The starting design is a nanobody of 112 residues, modelled against a DUF1805 domain-containing protein from Massilicoli timonensis.

Target sequence: MKTMQLHGEYFIAVTIRLPHNEIRLITCTHGILCTAQFSVSFTQEHRSQCVMAIVEQGDSFEELLESQIISCTAAAAAKGITVGMSGEEALFGMFS

Starting nanobody: EVQLVESGGGLVQAGGSLRLSCVASGITVGNHLMAWYRQPPGNERDWVATIGRNYINYADSVKGRFTVSRDNAKNTLYLQMNSLEPEDTATYYCWDFRSRIWGQGTLVTVSS

Predicted starting complex, target first:
């Protein structure tokens, strides 16, 4: 885990190293930007309570930030986060 | 095609004010997270301010002096700069976080 600063806000960048794979996510106290692969780690009930924005691939943190989100949780949608946002845009939407 | 066009830069004396404009086309400014950056001569771009639907934040060096705003009817992003200092001398750019497009920049020179 390492601290990531984006435009005056602090986030935590996480790499989970697995045999033959790596999973990346960016998190803060307001929510999570992650991949579809990581999102399946949550129960449906837990996901409904989390502010989560989901991209398809995250082979780098830059890819997470630049890619278009493909889905988000109901809690994220309540904050105005929508499919089509960049990951970075969704992260800052979590501060709403 | 997304385009961002900055204007309003110029030469101003320390303590003075300027208002910068960023006219957007191809996007709706009110629906996007957008920012102002600046690039001092010979240096890297520095973040200045960010504005979204329910979010505004400023770099510490400009808090209380600069105000970011937008006019959705004109599809325009603004930066009101007050109490300008020579250290504010830079080319100012607007940025759209969704399309990841920069404008061409507008030069602000603050003389002592």
């Amino acid at each position: 885990m390492k601290t990531m600063q984006l435009h005056g806000e602090y986030f935590i960048a996480v790499t989970i190293r697995l045999p033959h794979n790596e999973i990346r996510l960016i998190t803060c106290t307001h929510g999570i930007l992650c991949t579809a692969q990581f999102s399946v780690s949550f129960t449906q009930e837990h996901r409904s309570q989390c502010v989560m924005a989901i991209v398809e691939q995250g082979d780098s943190f830059e890819e997470l930030l630049e890619s278009q989100i493909i889905s988000c949780t109901a809690a994220a949608a309540a904050k105005g986060i929508t499919v089509g946002m960049s990951g970075e845009e969704a992260l800052f939407g979590m501060f709403s | 095609e997304v385009q961002l066009v900055e204007s309003g830069g110029g030469l101003v004396q320390a303590g003075g004010s300027l208002r910068l404009s960023c006219v957007a086309s191809g996007i709706t400014v009110g629906n996007h997270l957008m920012a102002w950056y600046r690039q001092p001569p010979g240096n890297e771009r520095d973040w200045v301010a960010t504005i979204g639907r329910n979010y505004i934040n400023y770099a510490d060096s400009v808090k209380g002096r600069f105000t970011v705003s937008r006019d959705n009817a004109k599809n325009t992003l603004y930066l009101q700069m007050n109490s300008l200092e020579p250290e504010d001398t830079a080319t100012y750019y607007c940025w759209d976080f969704r399309s990841r497009i920069w404008g061409q920049g507008t030069l602000v020179t603050v003389s002592s």

With residues numbered sequentially along each chain, the nanobody's CDR1 residue Leu33 and CDR2 residue Tyr55 rest on a target helix bearing Glu89 and Phe92. Its framework residues Tyr37 and Trp47 meet the target loop at His7, while CDR3 forms salt bridges to Glu88 and Glu89. All structures and effects here are computed, and none has been confirmed by experiment.

What does N54D do in CDR2, where the binder's Asn54 rests against the target's Ser96? The swap is predicted to be neutral and is not kept. Aspartate makes the same contact, suggesting that this spot tolerates a negative charge without rewarding it.

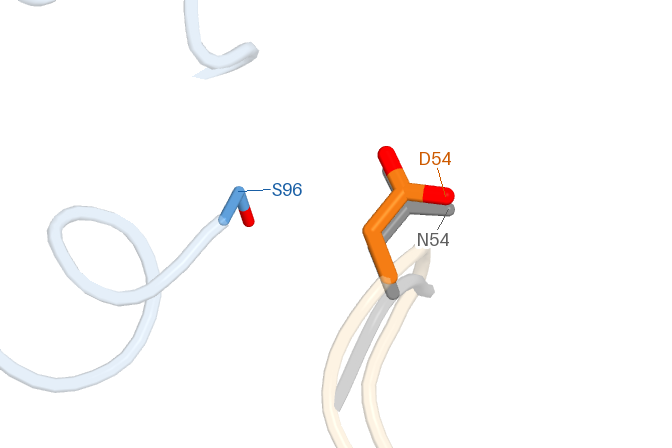
N54D beside the target's Ser96, with the old side chain gray, the new one orange and target residues blue. Dashes in these pictures mark polar contacts in a single prediction; the text goes by what most predictions agree on, which may be fewer bonds.

How does N57E fare, given that Asn57 in CDR2 only grazes the target's His7, Gly8 and Glu9? The predicted effect is strongly negative, and no reliable pose emerges. Placing a carboxylate near that of Glu9 probably causes repulsion.

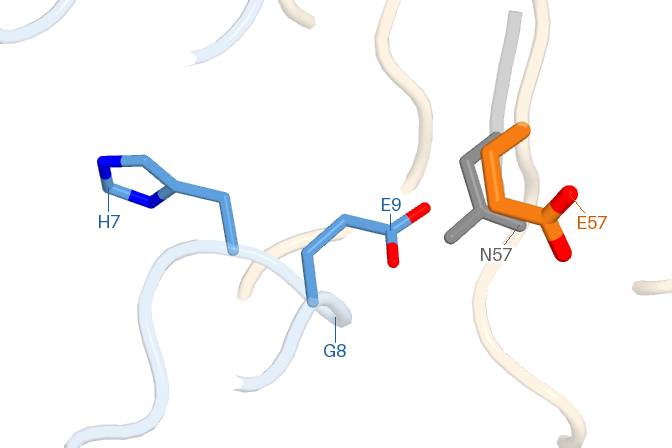
N57E with the target's His7, Gly8 and Glu9.

What follows from R98G in CDR3, where Arg98 lies against the target's Met85 and forms a salt bridge with Glu89? This is expected to hurt badly, leaving the binder's placement uncertain. Glycine offers neither charge nor side-chain packing, and it may also loosen the loop.

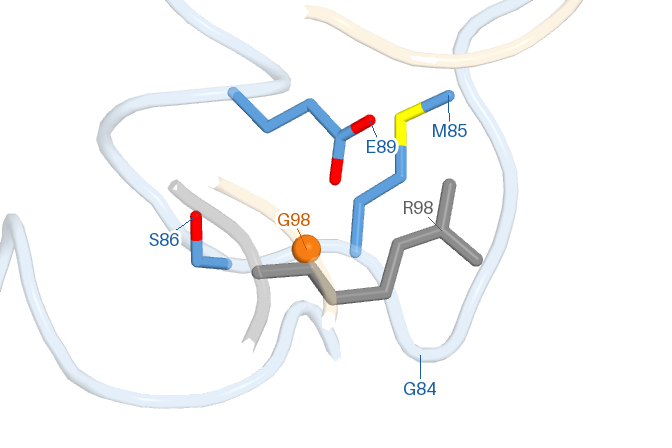
R98G with the target's Met85, Ser86 and Glu89.

What about R53L, at a CDR2 arginine that just brushes the target's Gly80? The swap is predicted to be beneficial, and this becomes the best design so far. Leucine settles against Gly80 and Gly93, and the binder's Asn57 gains a hydrogen bond to the backbone of His7, though Phe97 loses its backbone bond to Ser86. A compact nonpolar side chain may suit this surface better than a long cation near the target's Lys79.

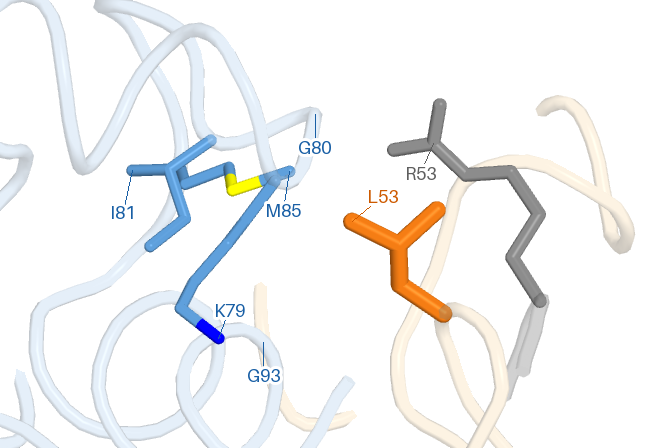
R53L with the target's Lys79, Gly80, Met85 and Gly93.

With Leu53 in place, what does F97L do in CDR3, where Phe97 contacts the target's His7 and Glu88? The predicted effect is negative, so the swap is set aside. Leucine touches Glu88 and Glu89 but leaves His7. Hydrogen bonds around His7 rearrange, and the binder's Leu33 loses its packing on Glu89, hinting that the two leucines compete for space.

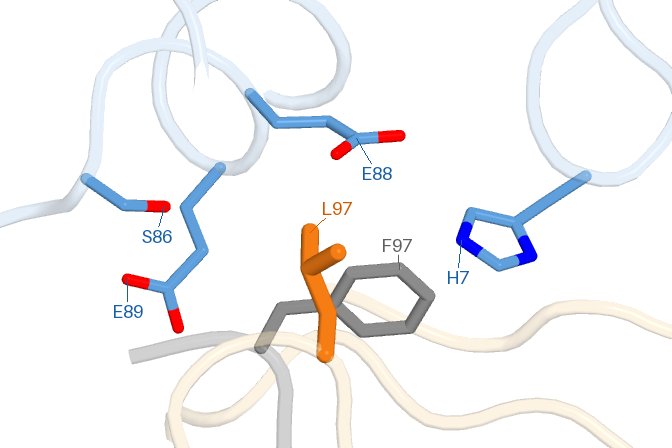
F97L with the target's His7, Ser86, Glu88 and Glu89.

What if F97L comes with L33S? Besides Phe97, this replaces a leucine that lies against the target's Glu88, Glu89 and Phe92 and makes a backbone hydrogen bond to Glu89. The pair is expected to help, and both swaps join Leu53 in the best design so far. Ser33 keeps the backbone bond, while Leu97 now reaches His7, Glu88, Glu89 and Phe92 and bonds through its backbone to Ser86. Since F97L alone was unfavorable, the small serine seems to make room for Leu97, although L33S is not tested by itself.

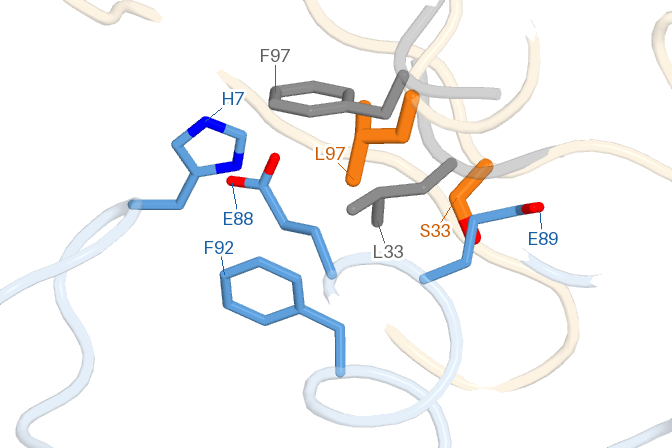
L33S and F97L with the target's His7, Glu88, Glu89 and Phe92.

How do S33T and N54W fare together, when Ser33 sits on the target's Glu89 and Asn54 on Ser96? They are predicted to be highly deleterious, with no dependable pose. Threonine's extra methyl group or tryptophan's large ring could crowd the interface, but their effects cannot be separated.

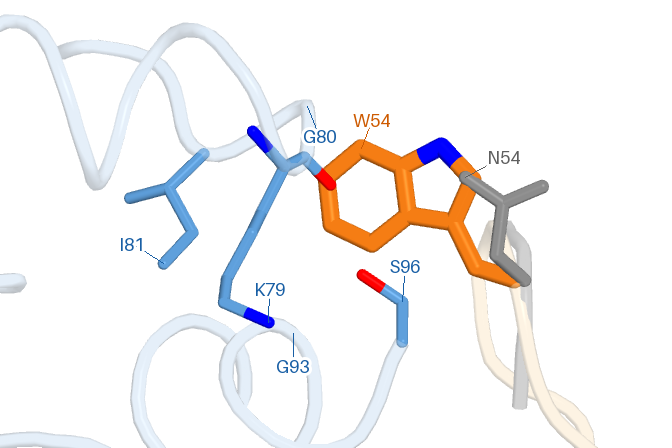
N54W, overlaid on the earlier pose, with the target's Lys79, Gly80, Gly93 and Ser96.

What happens in CDR2 with T50I and Y55H? Thr50 hydrogen-bonds to the target's His7, while Tyr55 bonds to Glu9 and lies against Phe92 and Phe95. A large negative effect is predicted, and the complex cannot be placed with confidence. Both hydroxyls disappear and the ring at 55 shrinks, so either swap could be responsible.

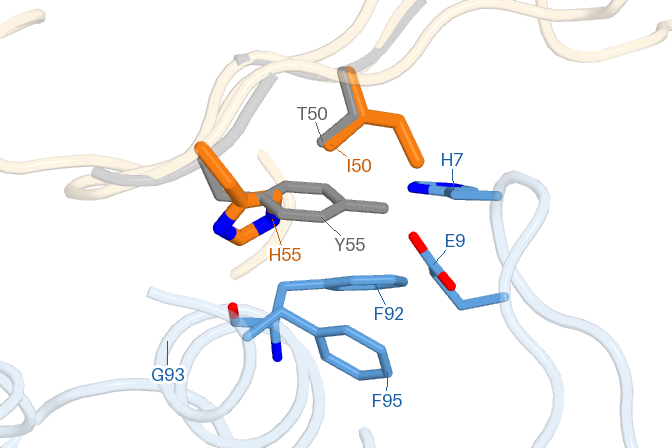
T50I and Y55H, overlaid on the earlier pose, with the target's His7, Glu9, Phe92 and Phe95.

And Y55M alone, replacing the tyrosine that links the target's Glu9, Phe92 and Phe95? It is expected to hurt severely. The binder adopts a different pose, with Met55 against the target's Met85. Methionine is hydrophobic but has neither a ring nor a hydroxyl, and that combination probably anchors the original arrangement.

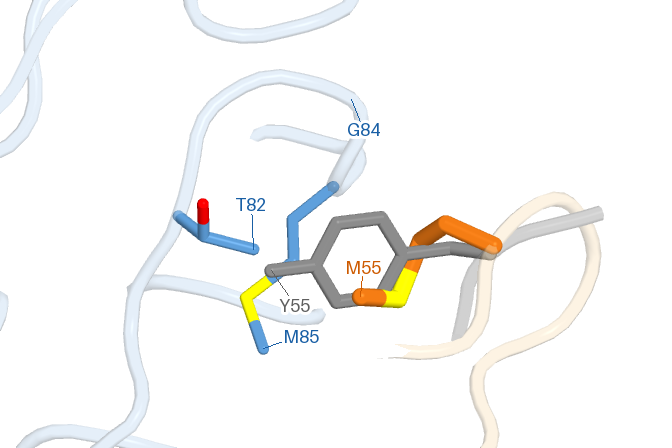
Y55M, with the old binder overlaid on the new pose, near the target's Thr82, Gly84 and Met85.

What comes of R100N in CDR3, where Arg100 contacts the target's Glu66 and forms a salt bridge with Glu88? The predicted effect is sharply negative, and no convincing pose is found. Asparagine can donate hydrogen bonds but likely lacks the reach and charge this acidic patch calls for.

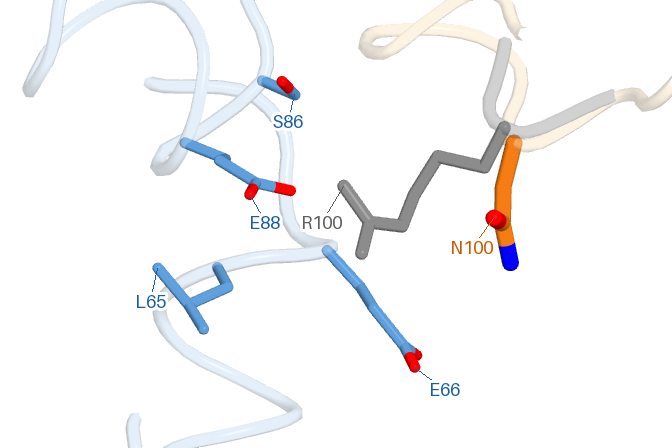
R100N, overlaid on the earlier pose, with the target's Leu65, Glu66, Ser86 and Glu88.

How does S33F change things, at the serine that touches the target's Glu89 and holds it by a backbone hydrogen bond? The swap is predicted to be deleterious. Phenylalanine keeps that bond and reaches Phe92 and Gly93, but the binder's Leu97 loses Glu88 and the bonds around His7 shift. As with leucine here, the extra bulk seems to come at a neighbor's expense.

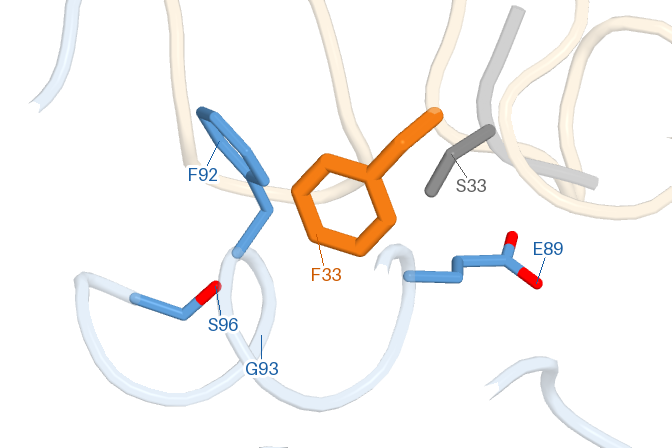
S33F with the target's Glu89, Phe92, Gly93 and Ser96.

What does R100S do in place of the arginine spanning the target's Glu66 and Glu88? It is expected to hurt greatly, and the pose becomes unreliable. A short, neutral hydroxyl side chain presumably cannot replace the salt bridge.

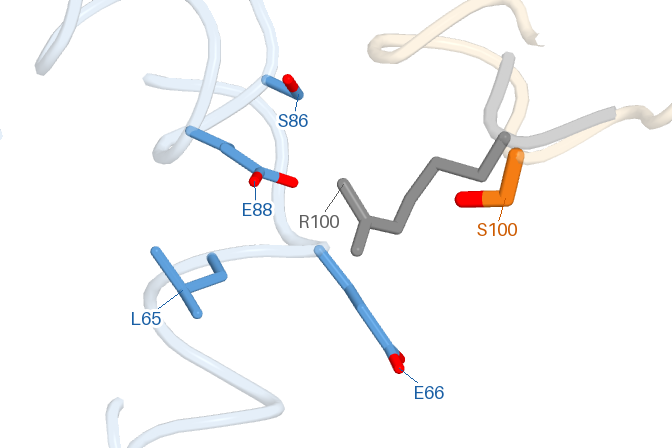
R100S, overlaid on the earlier pose, with the target's Leu65, Glu66, Ser86 and Glu88.

Does L53I matter, now that Leu53 only skims the target's Gly80 and Met85? Essentially no change is predicted, and leucine stays. Isoleucine lightly brushes Lys79, Gly80, Met85 and Ser96, so the exact branching seems unimportant at this edge of the interface.

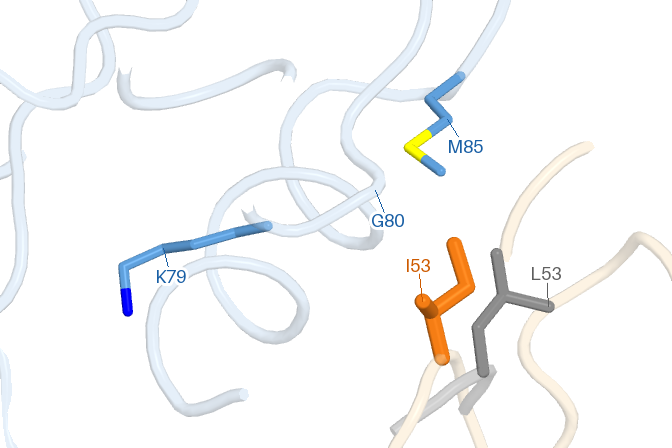
L53I with the target's Lys79, Gly80 and Met85.

What about R100M, which puts a long, uncharged side chain where arginine meets the target's Glu66 and Glu88? This is predicted to be strongly deleterious, with no trustworthy pose. Short polar residues and a long nonpolar one all fare poorly here, which points to arginine's charged tip as the missing feature.

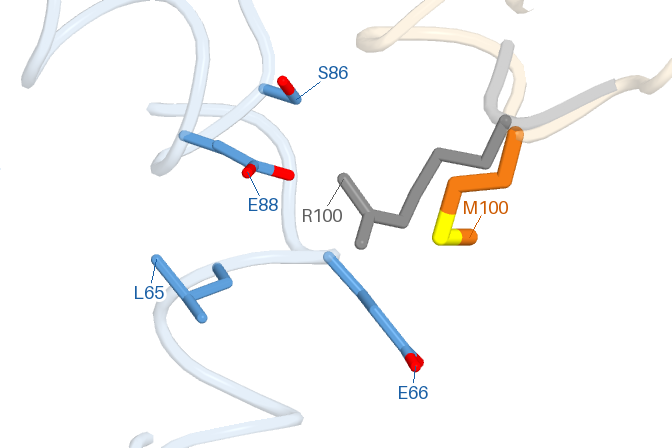
R100M, overlaid on the earlier pose, with the target's Leu65, Glu66, Ser86 and Glu88.

How do T50F and W95N combine, when Thr50 hydrogen-bonds to the target's His7 and Trp95 in CDR3 barely reaches Glu88? The pair is predicted to be neutral and is not carried forward. Phe50 lies against His7 and Phe92, Asn95 makes no lasting contact, and Leu97 loses Phe92. New aromatic packing may offset the losses; in this combination, at least, the hydroxyl at 50 is dispensable.

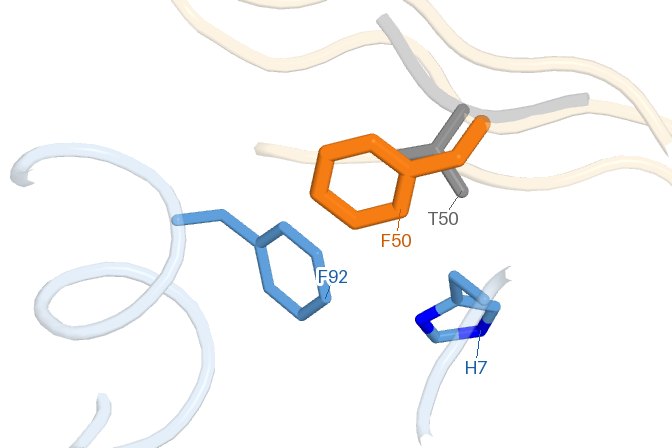
T50F with the target's His7 and Phe92.

What results from R98Y with R100Y, replacing the arginines paired with the target's Glu89 and Glu88? The predicted effect is heavily negative, and the binder finds no clear placement. The blame cannot be divided, but tyrosines cannot form salt bridges, and the result agrees with the single swaps at both positions.

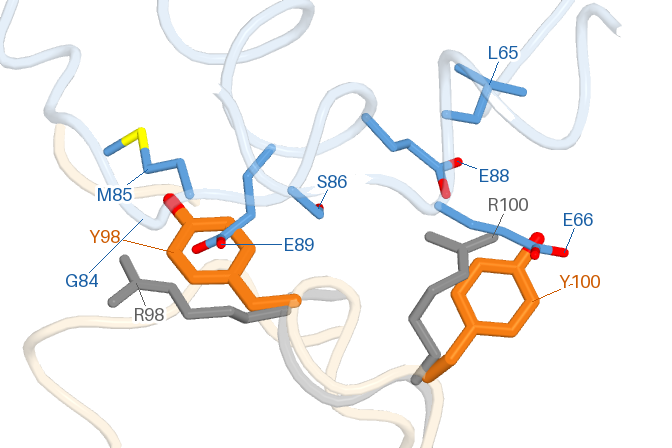
R98Y and R100Y, overlaid on the earlier pose, with the target's Glu66, Met85, Glu88 and Glu89.

What does N57R do, where Asn57 now hydrogen-bonds to the backbone of the target's His7? It is expected to help, and Arg57 enters the best design so far. The arginine forms a salt bridge with Glu9, bonds to the backbone of Gly8 and lies against Phe92. Elsewhere, the binder's Trp95 gains a hydrogen bond to Glu88 and Tyr37 loses one to His7. Given the opposite result with glutamate, charge pairing with Glu9 is a likely explanation.

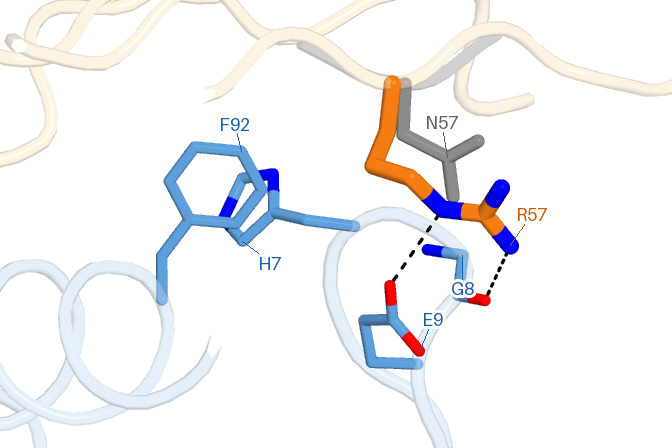
N57R with the target's His7, Gly8, Glu9 and Phe92.

How does R57Y fare, replacing that arginine's contacts with the target's Gly8, Glu9 and Phe92? The swap is expected to hurt considerably. Tyr57 only grazes Phe95, and the binder's Tyr55 loses its hold on Glu9 and Phe95. Beyond giving up the salt bridge, the new ring may dislodge the neighboring tyrosine.

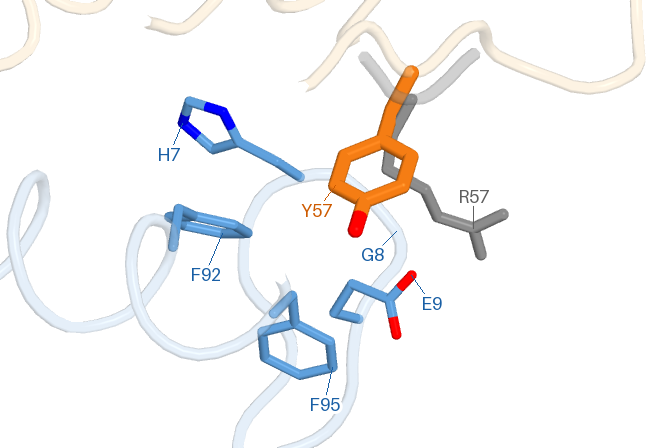
R57Y with the target's Gly8, Glu9, Phe92 and Phe95.

What happens when S33F accompanies R57G? Ser33 now bonds to the target's Glu89 through both backbone and side chain, and Arg57 pairs with Glu9. The predicted effect is negative. Phe33 again reaches Phe92 and Gly93, but Gly57 has no stable contact, and the binder's Thr50 lets go of His7 and Phe92. Both swaps could contribute, since S33F was unfavorable earlier and glycine removes the salt bridge.

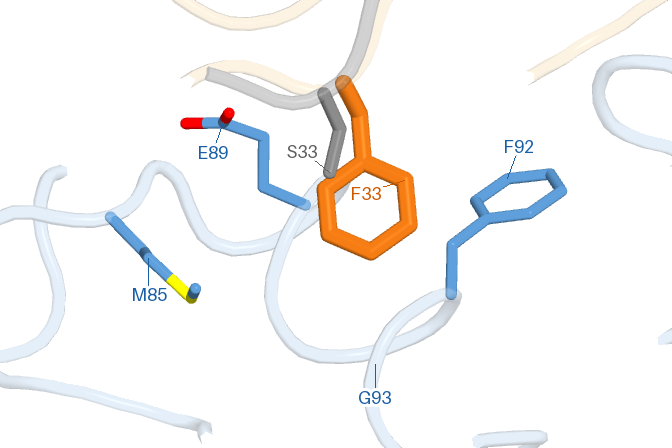
S33F with the target's Met85, Glu89, Phe92 and Gly93.

The best design overall carries L33S, R53L, N57R and F97L. Its modelled interface is confident, and it is predicted to be far better than the start.

Final nanobody: EVQLVESGGGLVQAGGSLRLSCVASGITVGNHSMAWYRQPPGNERDWVATIGLNYIRYADSVKGRFTVSRDNAKNTLYLQMNSLEPEDTATYYCWDLRSRIWGQGTLVTVSS

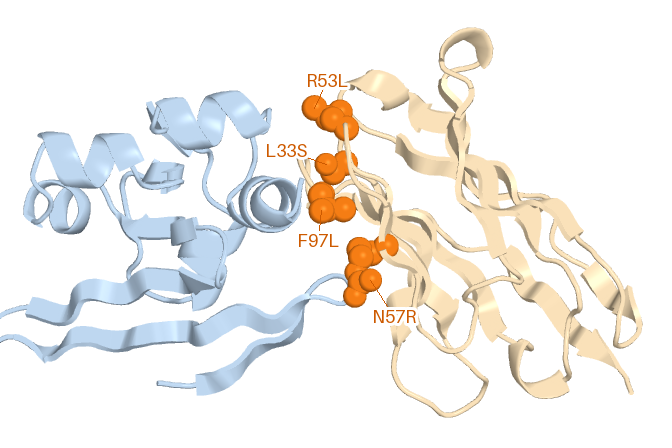
The final complex, with the target pale blue, the binder pale orange and the side chains that differ from the start as orange spheres.

The predictions favor a binder that meets this target's glutamates with arginines: Arg57 at Glu9, Arg98 at Glu89, and Arg100 at Glu88 beside Glu66. They also favor Tyr55, whose hydroxyl reaches the target's Glu9 while its ring lies against Phe92 and Phe95. A small serine at binder position 33 works together with Leu97 over Glu88 and Glu89, while the binder's Tyr37, Trp47 and Thr50 surround the target's His7. At the edge, position 53 suits leucine or isoleucine, and position 54 accepts asparagine or aspartate. The changes predicted to be worth avoiding are loss of the arginine at 98 or 100, an acid or tyrosine at 57, loss of the tyrosine at 55, and a bulky side chain at 33 alongside Leu97.